Mutating a minibinder against a bacterial DUF1499 domain-containing protein

Target sequence (possibly one domain of the protein): MVLGALALGLFWGCTGRYPTDLGTDNGQLKSCPGSPNCVNSQADAADKTHFIPPLAYTGATEKAYSTLVSTVQAMAGSKITEKKERYLRVTFTTNLMGFVDDVEFYFPEQSVIHVRSASRKGYSDLGVNRKRMETIRSRFEQILKQANQ

Starting binder, 85 residues: QPRPVSELTPAEIAKEIKDGYELLQKAKKELKASKKALKKNPNDPKLKKLYDHLKEKYPEYIAKYNDFLAKVAAYEASSGGSQQQ

A model of the two together, with the target as the first chain:
């Protein structure tokens, strides 16, 4: 029945199909919602609420990737939830407040790492996603610089 | 989904307490600032949404902070303050 097939497809897409484009879609991390609890390096740079600079590196992408993995694994509350050749997804959970933030890293062909860090719920994160990303940037750059010496 | 206190190291507990306290201080400061900003621009819907959010959440954050401290104290009392089991 053609109507039944269309209805199933629509319900599947509307009622709970997990988005297959978690991560990247044509080299783009998901946009931030309107709430201020999200930062994204691919956001408009004039959007001071959501924009954050990408991470930068020199040298081999594989080395930068493994350095990033080590950087996030050393941080409290982290759990790597997805590893792909050019993509890394990490959750950060606090025990005290119970916040869960999803942090994503995308490695395009250039020597930058695009980043997205967003809370799953709420409105204001009191700057936590931005502060965490700046901590990651600082540690990543320090570790990578030492490894390249 | 937070891990139970029994699964946290003393260093992790200390960091949670420190980070939680800093969050409370920032929430209090931002609540005060958002109230002041809303008074200056009372018809700004973004300022009202921020203020209303912080006014609702700040007492909740205090309660969570105190609950965590109570859980740590209870765990330490039941275990004698050290865990090698």
């Amino acid at each position: 029945m053609v109507l039944g097939a269309l209805a199933l497809g629509l319900f599947w897409g509307c009622t709970g199909r997990y988005p297959t484009d978690l991560g990247t879609d044509n080299g783009q991390l998901k946009s931030c919602p309107g709430s201020p609890n999200c930062v994204n390096s691919q956001a408009d740079a004039a959007d001071k609420t959501h924009f954050i600079p990408p991470l930068a590196y020199t040298g081999a992408t594989e080395k930068a990737y493994s350095t990033l993995v080590s950087t996030v694994q050393a941080m409290a509350g982290s759990k790597i939830t997805e590893k792909k050749e050019r993509y890394l997804r990490v959750t950060f959970t606090t025990n005290l407040m119970g916040f869960v933030d999803d942090v994503e890293f995308y490695f395009p062909e250039q020597s930058v790492i695009h980043v997205r860090s967003a809370s799953r719920k709420g409105y204001s994160d009191l700057g936590v996603n931005r502060k965490r990303m700046e901590t990651i940037r600082s540690r990543f750059e320090q570790i990578l610089k030492q490894a390249n010496q | 989904q937070p891990r139970p206190v029994s699964e946290l190291t003393p260093a992790e507990i200390a960091k949670e307490i420190k980070d939680g306290y800093e969050l409370l201080q920032k929430a209090k400061k931002e609540l005060k600032a958002s109230k002041k900003a809303l008074k200056k621009n009372p018809n700004d819907p973004k300022l009202k949404k921020l203020y209303d959010h912080l006014k609702e959440k700040y007492p909740e954050y205090i309660a969570k902070y105190n609950d965590f401290l109570a859980k740590v104290a209870a765990y330490e009392a039941s275990s004698g303050g050290s865990q090698q089991q």

The site lay mainly on two target loops. One presented Asn95 beside the hydrophobic Leu96 and Met97, with Phe99 on the adjoining strand, and the other presented Tyr123, Ser124 and Leu126. The binder met them with its N-terminal loop and two helices. All structures and outcomes here are computed predictions, and none was tested experimentally. Each variant was made from, and compared with, the best design so far, called the incumbent.

1. In the L54N variant, predicted recognition of the target was far poorer. Binder Leu54, in helix 2, had only grazed target Leu126, and asparagine made no lasting contact. So small a contact hardly explains the loss; leucine may also have supported the binder's own hydrophobic packing.

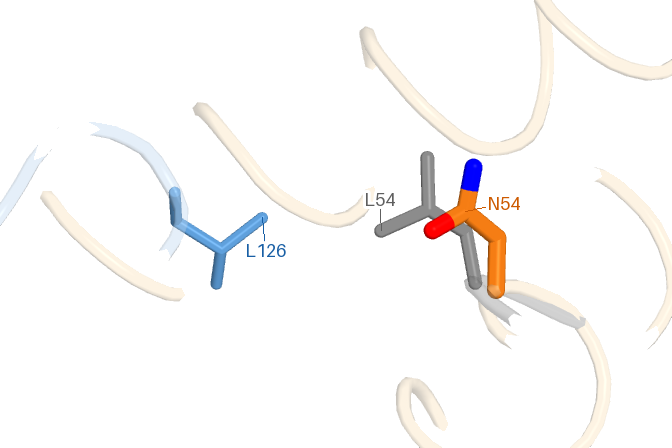
L54N near target Leu126, with the old side chain gray, the new one orange and target residues blue. Dashes in these pictures mark polar contacts in a single prediction; the discussion ignores those that don't recur across predictions.

2. Against the incumbent, E16P+Y65L lost heavily on predicted affinity. Binder Glu16, in helix 1, had hydrogen-bonded to the backbone of target Asn95 and Leu96, while Tyr65, in helix 2, rested against that leucine. The variant could not be placed reliably. Proline cannot make those bonds and tends to disrupt helices, but neither mutation was tried alone.

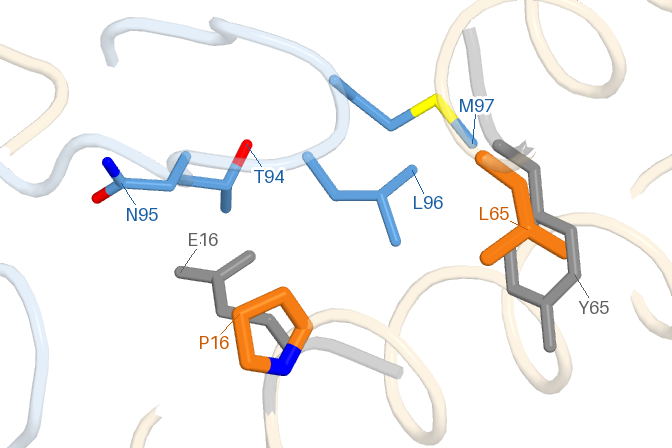
E16P+Y65L laid onto the incumbent's pose, beside target Thr94 to Met97.

3. With R3L+E16I, predicted binding moved sharply downward. Leu3, in the binder's loop, lacked Arg3's backbone hydrogen bond to target Asn95. Ile16 lay against target Asn95 and Leu96 but could not replace glutamate's bonds. The pose shifted, and binder Leu8 and Lys26 lost packing, suggesting that the polar contacts had helped position the binder.

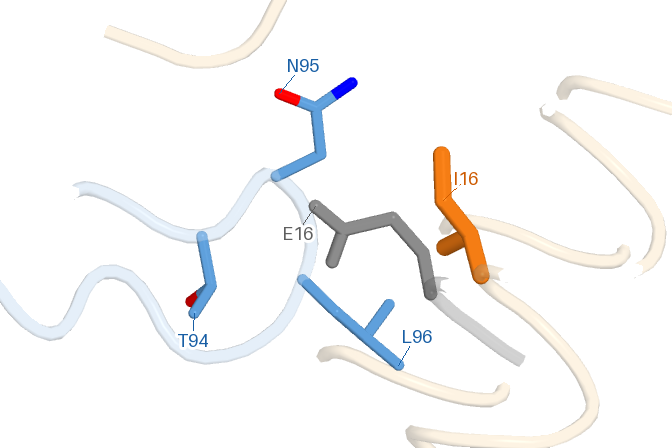
E16I beside target Thr94, Asn95 and Leu96.

4. Under R3N+I17M, modelled binding was worse. Binder Asn3 kept the backbone bond to target Asn95, while Met17, in helix 1, gave up a faint contact with target Leu96. Binder Glu16 also lost both bonds to the target backbone, and Leu8 its packing, so the damage may have been indirect.

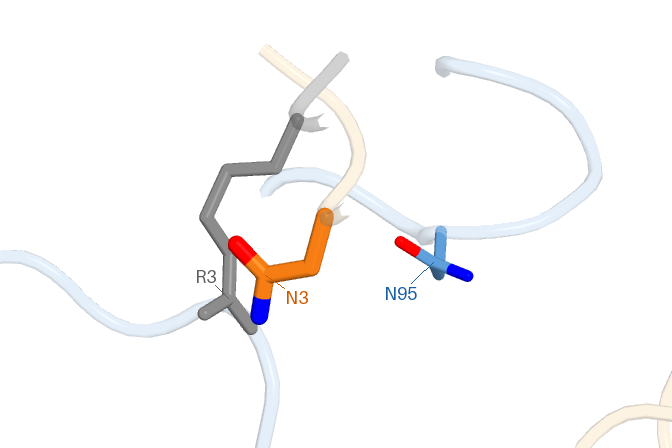
R3N beside target Asn95.

5. Modelled with the target, H53Y was seemingly a stronger binder and became the incumbent. Binder His53, in helix 2, had lain against target Tyr123 and Ser124, bonding to the latter's backbone. Tyrosine extended the packing to target Gly122 and bonded to the backbone of Tyr123 instead. Its longer, hydroxyl-bearing side chain probably fitted this loop better.

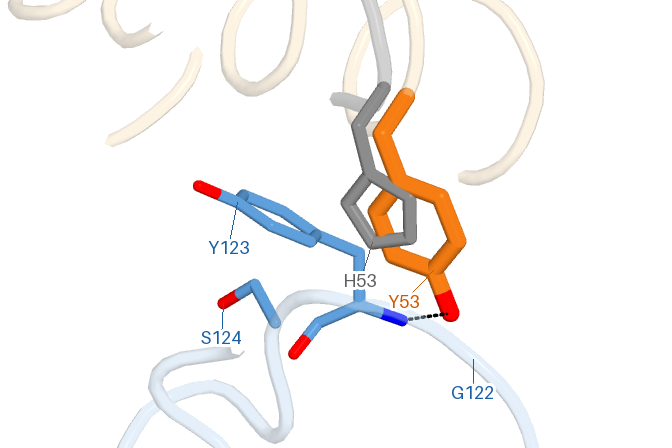
H53Y beside target Gly122, Tyr123 and Ser124.

6. In the L23T variant, predicted recognition was essentially intact, and the incumbent stayed. Binder Leu23, in helix 1, had touched target Met97, Phe99 and Leu126, whereas the smaller threonine reached only Met97. The binder also lost Tyr53's hydrogen bond, Tyr65's packing and Glu22's salt bridge to target Lys131, whose positive charge now lay near binder Lys26. The contacts do not explain this tolerance.

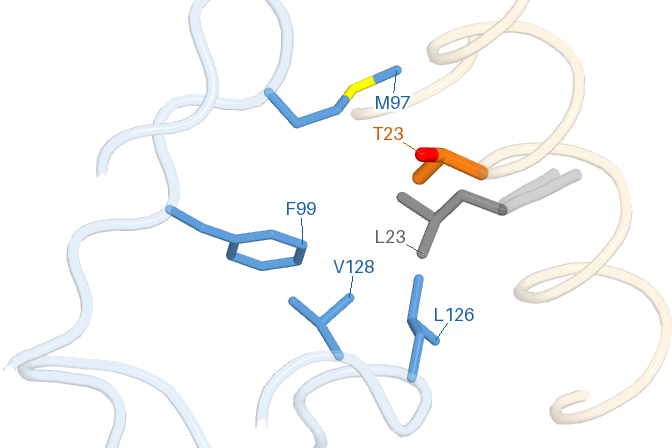
L23T beside target Met97, Phe99, Leu126 and Val128.

7. Against the incumbent, L8Q+L50F lost on predicted affinity. Binder loop position 8 brushed target Asn95 before and after. In helix 2, Phe50 kept leucine's contact with target Tyr123 and added Ser124, and binder Glu16 gained a hydrogen bond to Asn95. The extra contacts brought no net benefit, and the cause of the loss remained unclear.

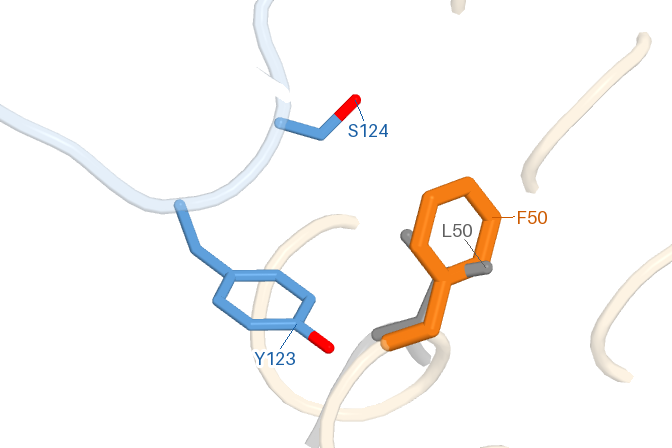
L50F beside target Tyr123 and Ser124.

8. With K49M+K64Y, both in helix 2, computed binding went down. Binder Met49 lay against target Tyr123 as lysine had. Tyr64 only skimmed target Leu96 and Met97, giving up Lys64's packing against Met97 and its bond to that backbone. Binder Tyr53 lost its hydrogen bond too. A flexible donor may suit position 64, although K64Y was not isolated.

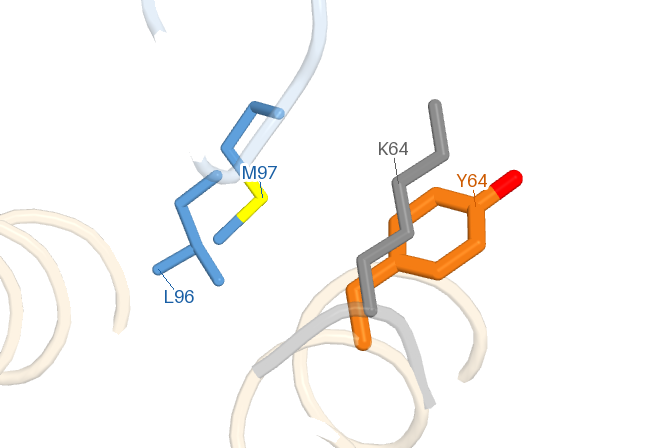
K64Y beside target Leu96 and Met97.

9. Under A27E+Y53F, predicted binding was far worse, and no reliable pose emerged. Binder Ala27, in helix 1, had sat against target Leu126, where a larger, charged glutamate would plausibly fit badly. Phenylalanine removed the hydroxyl of binder Tyr53, a residue that had bonded to the backbone of target Tyr123. Either mutation, or both, could have been responsible.

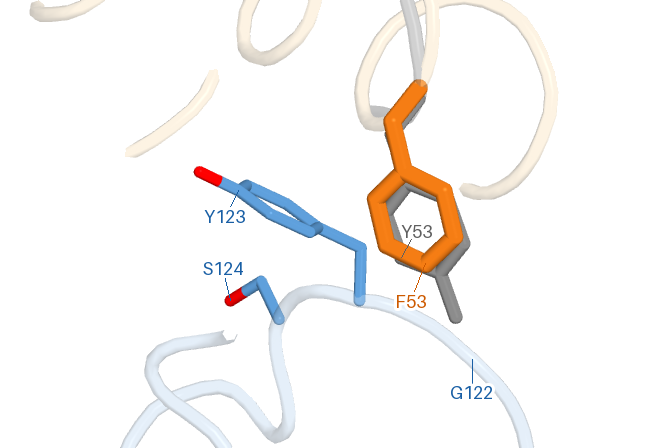
Y53F laid onto the incumbent's pose, beside target Gly122, Tyr123 and Ser124.

10. Modelled in the complex, Y53W appeared to be a weaker binder. Tryptophan still covered target Gly122, Tyr123 and Ser124 but made no backbone hydrogen bond. Since histidine had made such a bond and also trailed tyrosine, the preference probably reflected shape and bonding geometry together.

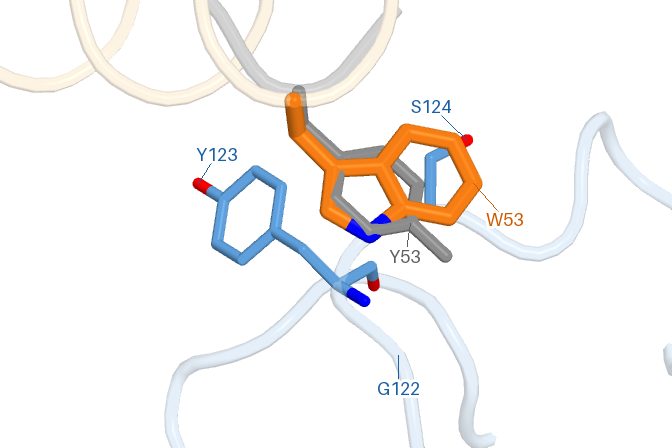
Y53W beside target Gly122, Tyr123 and Ser124.

11. In the E16D variant, predicted recognition was about the same, and the mutation was not kept. Binder Asp16 still packed against target Asn95, and a hydrogen bond to that residue replaced glutamate's bonds to the target backbone. A shorter carboxylate apparently sufficed as an acceptor.

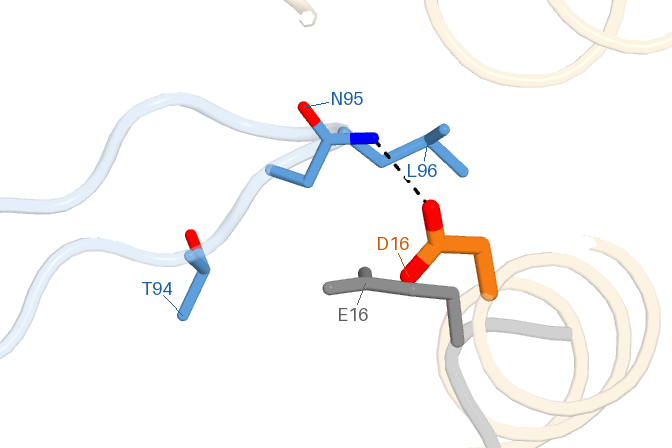
E16D beside target Thr94, Asn95 and Leu96.

12. K15R+V72A won on predicted affinity and replaced the incumbent. In helix 1, Arg15 lightly touched target Ala76, where the incumbent's Lys15 had held no lasting contact. Position 72, in helix 2, had none before or after. Elsewhere, binder Pro2 moved from target Asn95 to Thr93, binder Glu16 gained a bond to Asn95, and binder Glu22 lost its salt bridge. The gain may have been indirect, perhaps helped by alanine's preference for helices, but neither mutation can be credited alone.

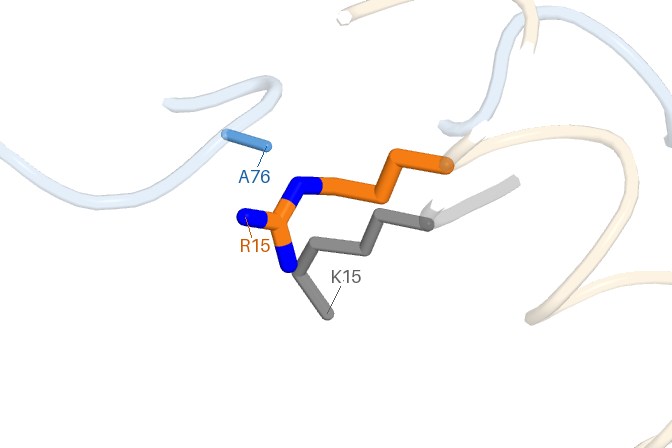
K15R beside target Ala76.

13. With Q1E+K46E, computed binding stayed roughly level, and the incumbent remained. Binder position 1 grazed target Thr93 and Asn95 either way. In helix 2, Glu46 turned a faint contact with target Tyr123 into a hydrogen bond. Such peripheral bonds may add little because water competes for them.

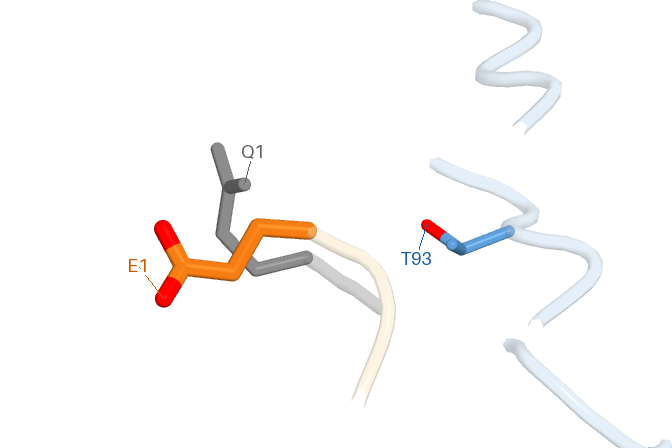
Q1E beside target Thr93.

14. Under E16K, expected binding was worse. Binder Lys16 bonded to the backbone of target Thr94 and leaned on Leu96, but lost glutamate's bonds to Asn95 and Leu96. Binder Pro2, Arg3 and Leu8 lost contacts as well. Replacing an acceptor with a positively charged donor probably unsettled this whole corner of the interface.

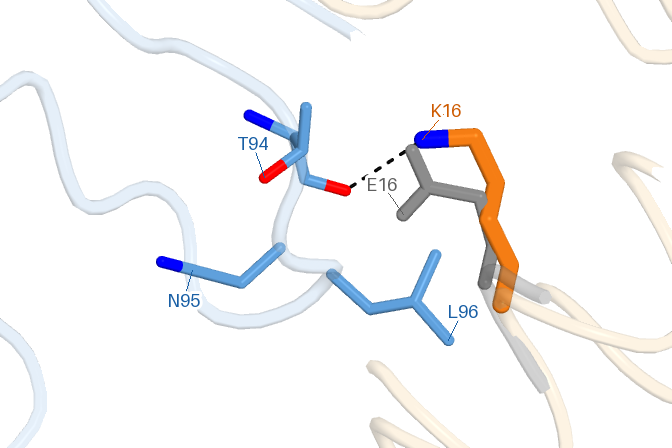
E16K beside target Thr94, Asn95 and Leu96.

15. Modelled with the target, P45K seemed no different as a binder and was not carried forward. Neither proline nor lysine at this helix 2 position made a lasting target contact, which probably explains the indifference.

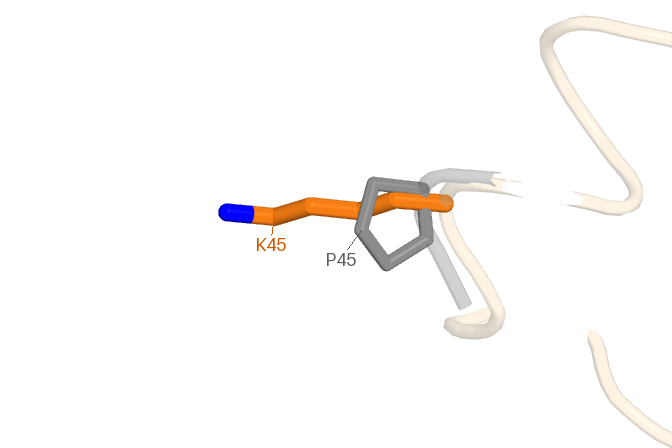
P45K, with no target residue close enough to draw.

16. In the Y53H+K64R variant, predicted recognition was poorer. Binder Arg64 preserved lysine's packing and backbone bond at target Met97, and binder Glu16 gained contact with target Leu96. Binder His53 kept tyrosine's packing but shifted its hydrogen bond from target Tyr123 back to Ser124. Variant 5 makes this reversion the likelier cause, though arginine was never tried alone.

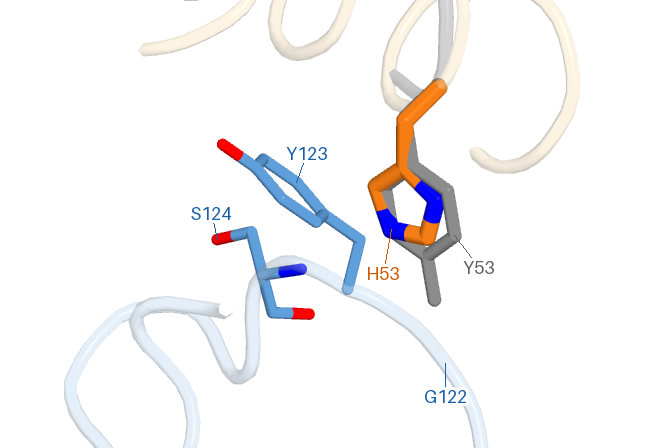
Y53H beside target Gly122, Tyr123 and Ser124.

The best design overall carried K15R+H53Y+V72A. It was predicted to bind far better than the starting design, and its interface was modelled with confidence.

Final sequence: QPRPVSELTPAEIAREIKDGYELLQKAKKELKASKKALKKNPNDPKLKKLYDYLKEKYPEYIAKYNDFLAKAAAYEASSGGSQQQ

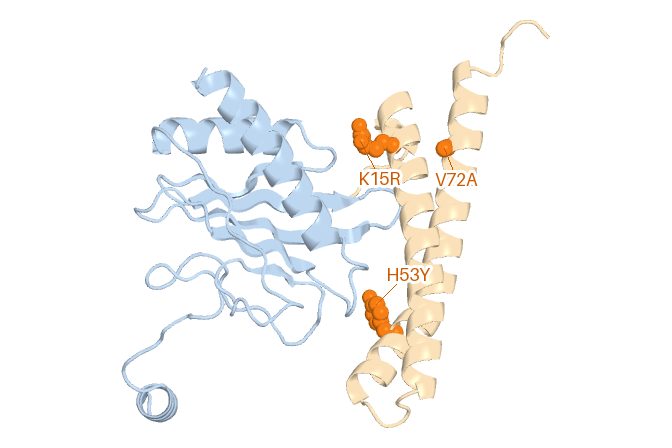
The final complex, with the target pale blue, the binder pale orange and the side chains changed by K15R+H53Y+V72A as orange spheres.

The predictions favored a binder that hydrogen-bonded to both target loops and covered their hydrophobic side chains. Around target Asn95, this meant an acidic acceptor at binder position 16, glutamate or aspartate, supported by Pro2, Arg3 and Leu8. Against target Gly122 to Ser124, it meant tyrosine at binder position 53, with Lys49 and Leu50 alongside. Less certainly, because the evidence came from paired mutations, they favored a small residue at 27 facing target Leu126, a flexible donor at 64 facing target Met97, and Arg15 together with Ala72.

Binder Leu23, Tyr61, Tyr65 and Phe68 covered the target's Leu96, Met97 and Phe99 patch, although position 23 tolerated threonine. The predictions argued against lysine at 16, histidine or tryptophan at 53, and asparagine at 54, even though Leu54 scarcely met the target. Proline or isoleucine at 16, glutamate at 27 and tyrosine at 64 also deserve caution, having appeared only in losing pairs.